# Designing a minibinder for an Anaerococcus DUF4298 protein

The only histidine in the target sequence, from a DUF4298 domain-containing protein of Anaerococcus, sits on a long helix lined with tyrosines and leucines. An 83-residue minibinder lies against this surface and its neighbors, mainly using two helices. All structures and binding effects here are predictions from modelled interfaces, not measurements.

Target: MDIDRLNNLSKIYRDQLDLISRLDKVLDEFIDKKDDYRRLIKYYYSEDFIKEMDESNREDLDPSVDQTILSEDAIYDLMTEHYDLTLKLLNTANDIFQDREI

Starting binder: QEEEETSKERQERRKRVDEARKRFIKEAVIKMVKQAKENGIDPKEFLRALSAILKLFDIDFPSDDPDEFGDEEDFEEAIKKLL

In silico complex, binder last:
């Protein structure tokens, strides 16, 4: 019995289980939060977004206002990151399924 | 100087970019399914797998539901015509 090889392979096995578990949880959270994401996009393309962003640029808003998304680019940059992640997942899945030497 | 593009004009331009991104994704999926067929993979099963990924990110695309295929042009049928 090669003990060092066995222990190394066992660590690799546990690392793989941990990777799978964490990715599966994150993907489930994307599904659970899909309606929230839709609401954010709908707001970005609304007249209310333009009005509220203009207000934030002209006035000091109440300190309780979270102004994180009141910019031309914040929500749209998130949408771009979402698109880039989708392409990465599609390309990765395609490489795995089509490349017989995965 | 100054403002070359209003916020409303930016919204409309970015909406067009989003539609172009969706078209690119659909075209990429069609190419992937065609490649799957050439490699001996069942294109319907492969499209089902890719559609599951797209569904996670709320991108409109035909699923493995036959009724959804019937409401839009069937990408599998379009690929068959090319092969």
């Amino acid at each position: 019995m090669d003990i060092d090889r066995l222990n190394n392979l066992s660590k690799i096995y546990r690392d793989q289980l941990d990777l799978i578990s964490r990715l599966d949880k994150v993907l489930d959270e994307f599904i659970d939060k899909k309606d929230d994401y839709r609401r954010l996009i709908k707001y970005y393309y609304s007249e209310d977004f333009i009005k509220e962003m203009d207000e934030s640029n002209r006035e000091d808003l109440d300190p309780s206002v979270d102004q994180t998304i009141l910019s031309e680019d914040a929500i749209y940059d998130l949408m771009t990151e979402h698109y880039d992640l989708t392409l990465k997942l599609l390309n990765t899945a395609n490489d795995i399924f089509q490349d017989r030497e995965i | 100087q100054e403002e070359e593009e209003t916020s409303k004009e930016r919204q409309e331009r970015r909406k067009r970019v989003d539609e172009a991104r969706k078209r690119f994704i659909k075209e990429a999926v069609i190419k992937m399914v065609k490649q799957a067929k050439e490699n001996g993979i069942d294109p319907k099963e492969f499209l089902r797998a890719l559609s599951a990924i797209l569904k996670l990110f709320d991108i409109d695309f035909p699923s493995d539901d036959p009724d959804e295929f019937g409401d839009e042009e069937d990408f599998e049928e379009a690929i068959k015509k090319l092969l």

Mutations are always in the binder. Each variant is built from and compared with the working design, the best so far.

## Variant 1

Problem: What does Asp18→Gln, in the first helix, do?

Solution: Predicted binding is about the same, so the starting design stays. Asp18 hydrogen-bonds to target Tyr45, whereas the longer, neutral glutamine rests against target Met79. That hydrogen bond appears replaceable.

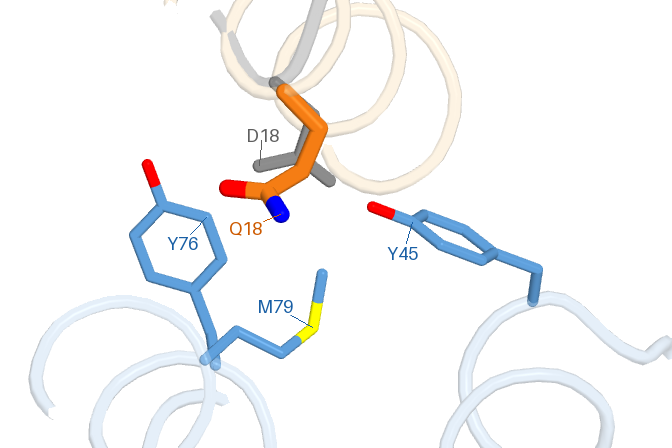
Asp18→Gln near target Tyr45, Tyr76 and Met79, with the old side chain gray, the new one orange and target residues blue. In every panel, a dashed line is a polar contact in that particular model; a bond that most other predictions lack is treated as absent in the text.

## Variant 2

Problem: How does Phe57→Leu, in the second helix, fare?

Solution: The model sees little difference, and phenylalanine stays. Its ring touches target Phe30, His82, Leu85, Thr86 and Leu89; leucine reaches only Thr86. Meanwhile, binder Leu56 picks up target Phe30 and binder Asp58 forms a salt bridge with target Lys34, which may compensate.

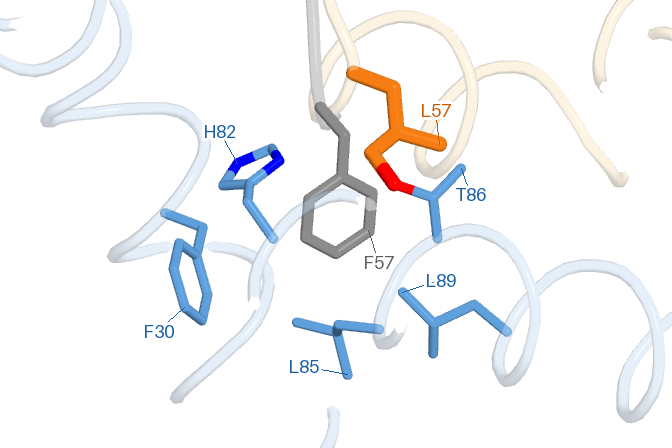
Phe57→Leu with target Phe30, His82, Leu85, Thr86 and Leu89.

## Variant 3

Problem: What follows from Met32→Gly in the first helix?

Solution: The mutation is predicted to impair binding and is dropped. Methionine lies across target Leu90, Asn91 and Asn94, and its backbone hydrogen-bonds to target Gln98. Glycine merely grazes Asn94 and Gln98. Removing the side chain probably costs buried surface, and glycine may also loosen the helix.

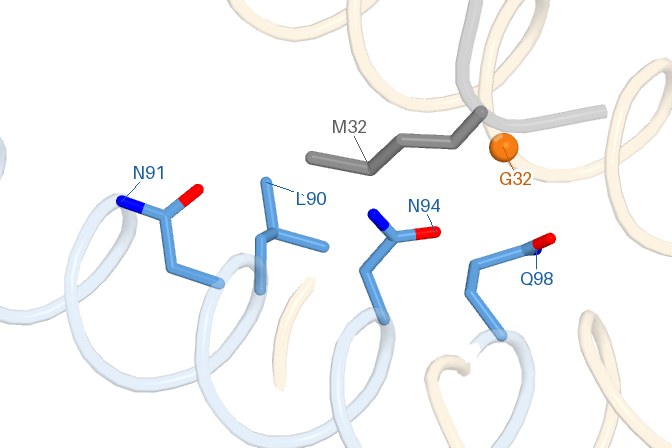
Met32→Gly with target Leu90, Asn91, Asn94 and Gln98.

## Variant 4

Problem: What happens with Gln1→Ser at the N-terminus, Gln35→Glu in the first helix and Ala49→Val in the second?

Solution: Predicted binding is stronger, and all three enter the working design. Glu35 keeps glutamine's contact with target Gln98 and adds a salt bridge to target Arg100. Val49 meets target Phe97 as alanine does, but offers more nonpolar surface. Position 1 has no lasting contact either way. Charge pairing and fuller packing are both plausible causes, but no mutation is tested alone.

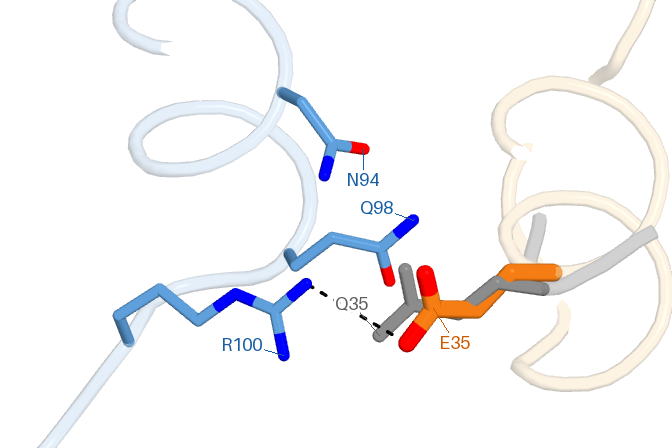
Gln35→Glu with target Asn94, Gln98 and Arg100.

## Variant 5

Problem: How do Arg21→Gln, Ala36→Glu and Asn39→Val, all in the first helix, fare together?

Solution: By the model, this variant is far less likely to bind, and it is discarded. Arg21 hydrogen-bonds to target Tyr76 and Thr80 and leans on target Tyr83; glutamine keeps only the Tyr83 contact. Val39 cannot make asparagine's hydrogen bond to target Gln98. Glu36 replaces an alanine that hardly meets the target and brings negative charge near target Glu101. Lost bonds and repulsion may both contribute.

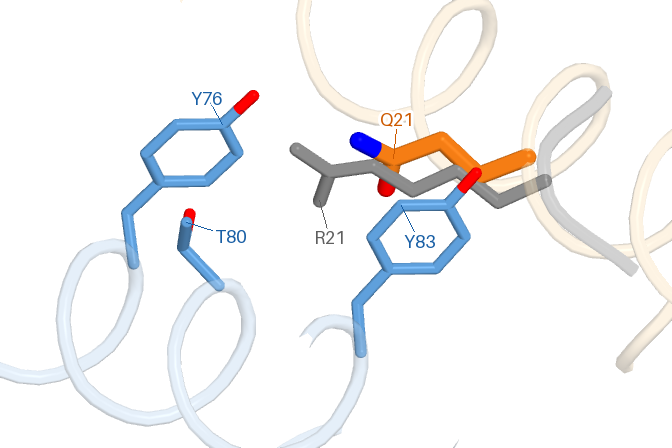
Arg21→Gln with target Tyr76, Thr80 and Tyr83.

## Variant 6

Problem: What comes of Gln11→Val, Arg14→Ile and Ile25→Ser along the first helix?

Solution: Predicted binding is much weaker, and none is kept. In the working design, Gln11 hydrogen-bonds to the backbone of target Tyr44 and Ser46. Arg14 bonds to target Tyr44, Tyr45 and Glu72 and pairs with target Asp73, while Ile25 touches target Tyr83 and Thr86.

The variant cannot be placed reliably, so its contacts are unknown. Valine and isoleucine side chains cannot sustain that polar network, and serine offers little packing, but the blame cannot be divided.

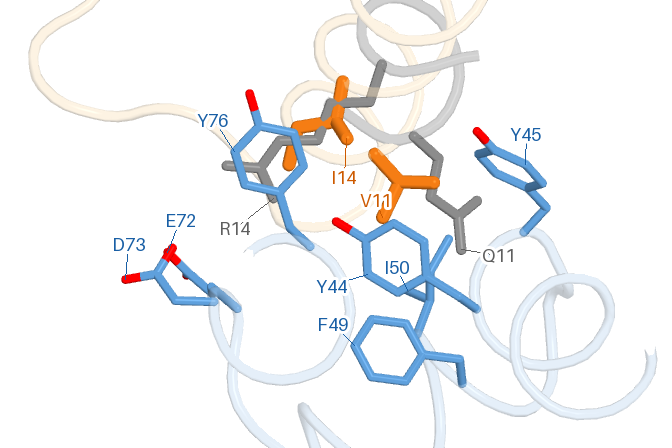
Arg14→Ile and Gln11→Val with target Tyr44, Tyr45, Phe49, Ile50, Glu72, Asp73 and Tyr76.

## Variant 7

Problem: What does Asp18→Gln do in the current working design?

Solution: It leaves predicted binding essentially unchanged and is not adopted. Aspartate now only brushes target Tyr45 and Met79. Glutamine settles against Met79, while binder Arg21 loses its hydrogen bond to target Tyr76, perhaps an even trade.

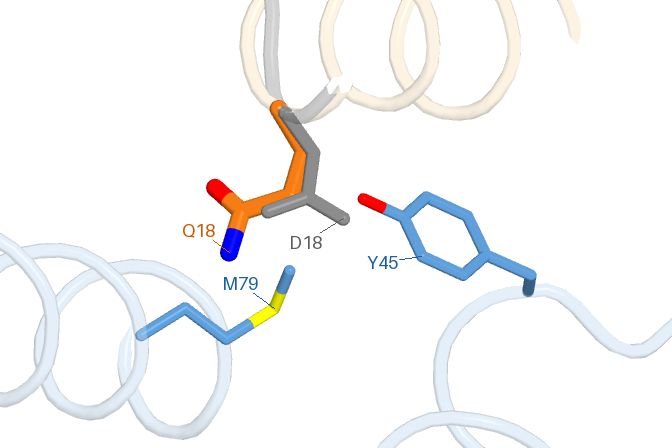
Asp18→Gln with target Tyr45 and Met79.

## Variant 8

Problem: What if Ser7→Pro and Arg10→Met accompany Asp18→Gln in the first helix?

Solution: The variant is about as likely to bind, by the model, and the working design stands. Pro7 keeps serine's contact with target Ile50 but loses its hydrogen bond to target Glu72. Met10 touches Glu72 without arginine's salt bridge, and Gln18 again meets target Met79. These two polar links to Glu72 seem dispensable.

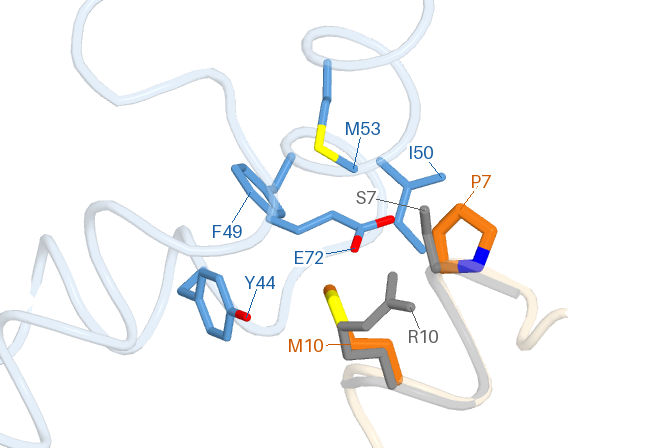
Ser7→Pro and Arg10→Met with target Tyr44, Phe49, Ile50, Met53 and Glu72.

## Variant 9

Problem: How does Leu50→Phe, in the second helix, affect the design?

Solution: Predicted binding is weaker, so leucine stays. Leucine touches target Leu90, and phenylalanine adds target Ala93 and Asn94. The extra contacts do not explain the decline, though the rigid ring may crowd the space between the helices.

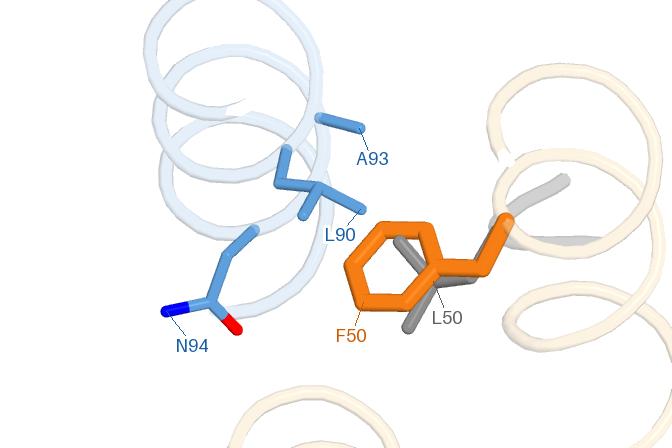
Leu50→Phe with target Leu90, Ala93 and Asn94.

## Variant 10

Problem: What does the charge reversal Lys8→Glu do in the first helix?

Solution: Predicted binding hardly moves, and lysine remains. The salt bridge to target Glu47 disappears, while contact with target Ile50 survives. An ion pair at the edge of an interface competes with water, which may be why this one adds little.

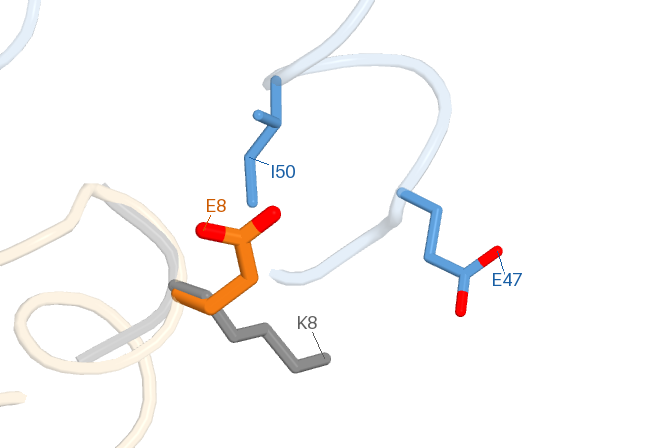
Lys8→Glu with target Glu47 and Ile50.

## Variant 11

Problem: What results from Ile25→Pro and Glu35→Gln in the first helix, with Phe57→Ile in the second?

Solution: The set is predicted to impair binding severely and is dropped. No dependable pose emerges. The original residues touch target Tyr83 and Thr86 (Ile25), pair with target Arg100 (Glu35) and fill the patch around target His82 (Phe57). A mid-helix proline could disrupt the fold, but the lost charge and ring may matter too.

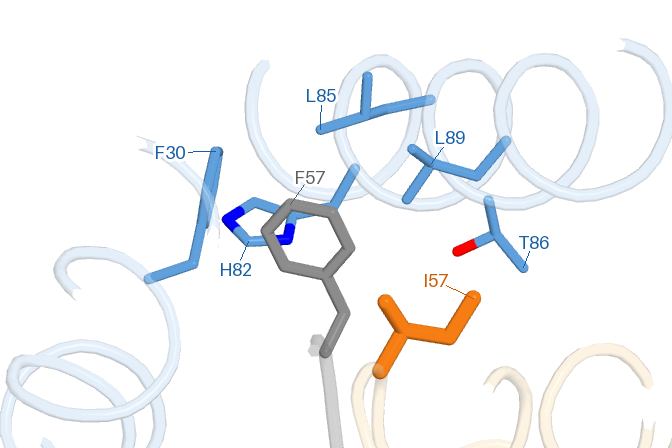
Phe57→Ile with target Phe30, His82, Leu85, Thr86 and Leu89.

## Variant 12

Problem: What does Ile25→Leu do on its own?

Solution: This mutation is predicted to improve binding and joins the working design. Leucine keeps isoleucine's contacts with target Tyr83 and Thr86 and adds target Leu87. The two are isomers, but leucine branches farther from the backbone, which probably suits both this nonpolar patch and the binder's helix.

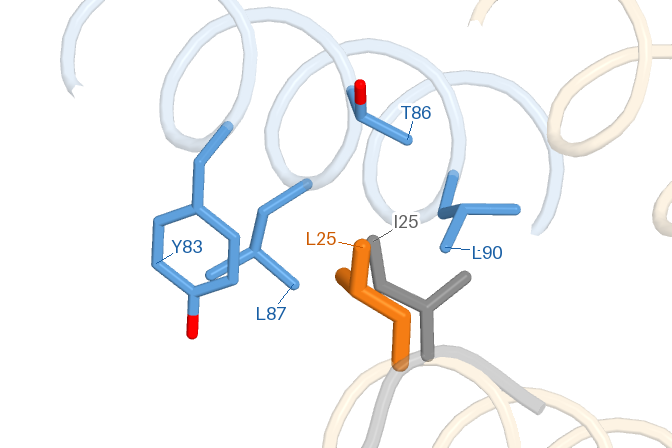
Ile25→Leu with target Tyr83, Thr86, Leu87 and Leu90.

## Variant 13

Problem: How does Ile59→Gly, in the loop after the second helix, fare?

Solution: The model makes binding less likely, so isoleucine is retained. Ile59 has no persistent target contact in the working design, and glycine only skims target Arg38. However, neighboring binder Asp58 loses its packing and salt bridge with Arg38. Isoleucine may hold the loop in position for that pairing.

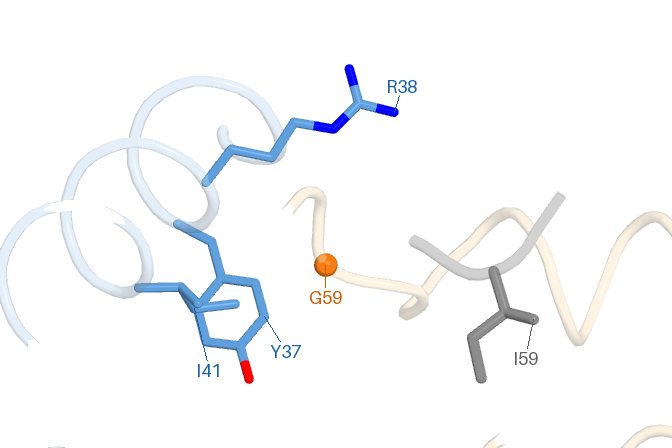
Ile59→Gly with target Tyr37, Arg38 and Ile41, the old binder laid onto the new pose.

## Variant 14

Problem: What is the effect of Phe57→Tyr?

Solution: Predicted binding is far weaker, and phenylalanine stays. Tyrosine gives up target Phe30, His82, Leu85, Thr86 and Leu89 and touches target Tyr83 instead. Binder Leu25 also loses target Leu87. Since the smaller leucine is tolerated here, lost contacts alone seem insufficient; the pocket probably cannot accommodate the added hydroxyl.

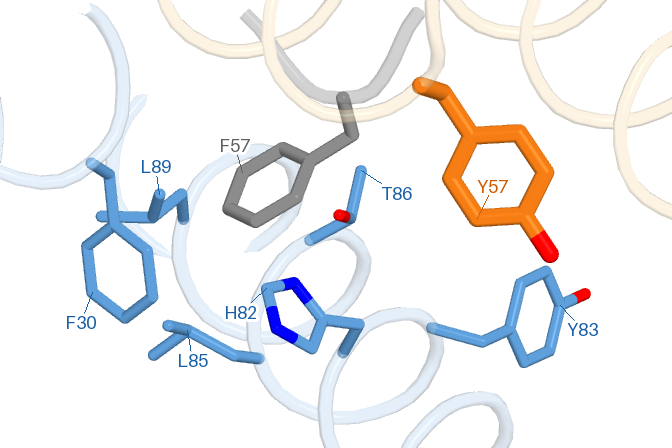
Phe57→Tyr with target Phe30, His82, Tyr83, Leu85, Thr86 and Leu89.

## Variant 15

Problem: What happens with Leu50→Ser and Ile53→Phe in the second helix, plus Asp58→Glu in the following loop?

Solution: Together they are predicted to impair binding greatly, and none is carried forward. Ser50 loses leucine's contact with target Leu90. Phe53 keeps target Leu89 but trades Leu90 for target Thr86. Glu58 touches target Arg38 and Ile41, without aspartate's salt bridge to Arg38. Uncovering Leu90 and losing the ion pair could each contribute.

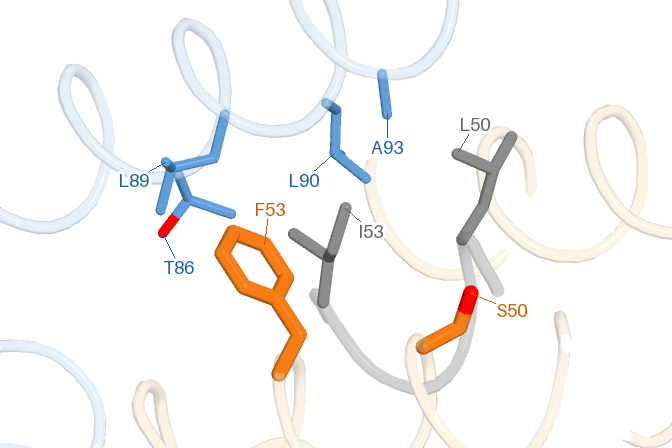
Ile53→Phe and Leu50→Ser with target Thr86, Leu89, Leu90 and Ala93.

## Variant 16

Problem: What does Asp18→Gln do now that the binder carries Leu25?

Solution: Predicted binding holds level, and aspartate stays. Glutamine again replaces glancing contacts with target Tyr45 and Met79 by firmer contact with Met79, which apparently adds little.

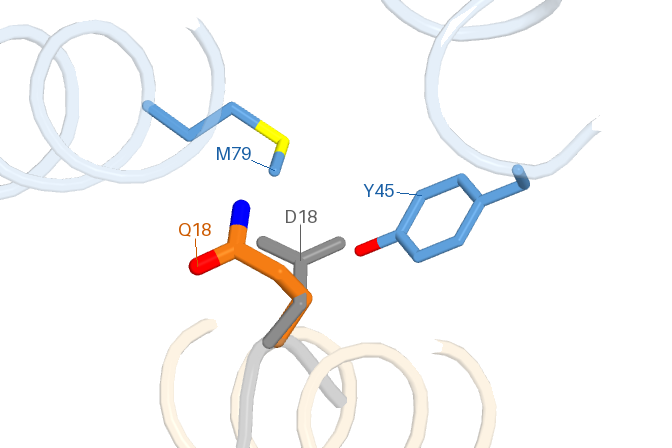
Asp18→Gln beside target Tyr45 and Met79.

## Variant 17

Problem: How does Arg10→Met fare alone?

Solution: There is no clear change in predicted binding, so arginine remains. Methionine still lies against target Glu72, but the salt bridge goes, as does binder Ser7's hydrogen bond to that residue. As in variant 8, neither link seems essential.

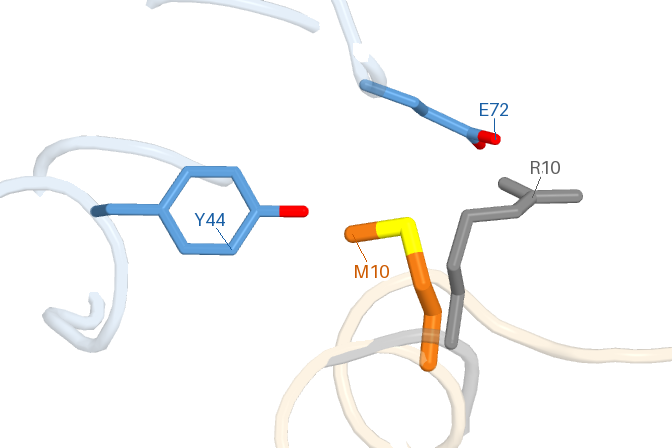
Arg10→Met with target Tyr44 and Glu72.

## What this target wants

The best design is variant 12, carrying Gln1→Ser, Ile25→Leu, Gln35→Glu and Ala49→Val. Its predicted binding is far stronger than the starting design's, and its interface is modelled with confidence.

Final binder: SEEEETSKERQERRKRVDEARKRFLKEAVIKMVKEAKENGIDPKEFLRVLSAILKLFDIDFPSDDPDEFGDEEDFEEAIKKLL

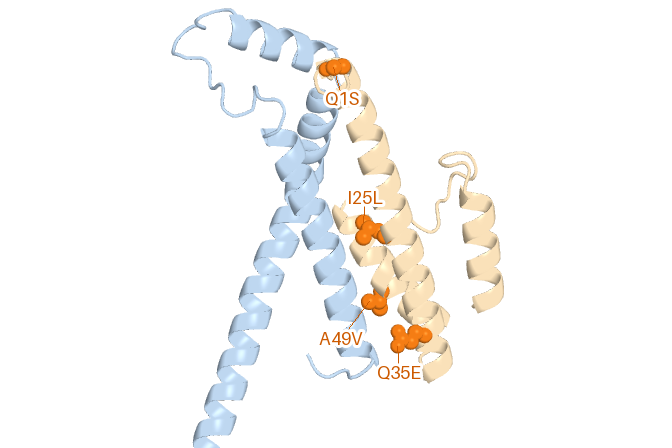
The final complex, with the target pale blue, the binder pale orange and side chains that differ from the start as orange spheres.

The predictions favor nonpolar side chains of the right shape along the target helix from His82 to Phe97. On the binder, that means leucine at 25, a substantial side chain such as methionine at 32, leucine over phenylalanine at 50, and phenylalanine or leucine at 57. Isoleucine at 59 appears to support Asp58's pairing with target Arg38.

Around this core, they favor keeping binder Gln11, Arg14, Arg21 and Asn39 for hydrogen bonding, Glu35 opposite target Arg100, and Val49 and Ile53 for packing, although these are tested only in groups. Binder positions 7, 8, 10 and 18 tolerate the replacements tried.

The predictions disfavor glycine at binder position 32 or 59 and, especially, tyrosine at 57. On the less direct evidence of combined mutations, they also argue against proline or serine at 25, serine at 50 and an acidic side chain near target Glu101.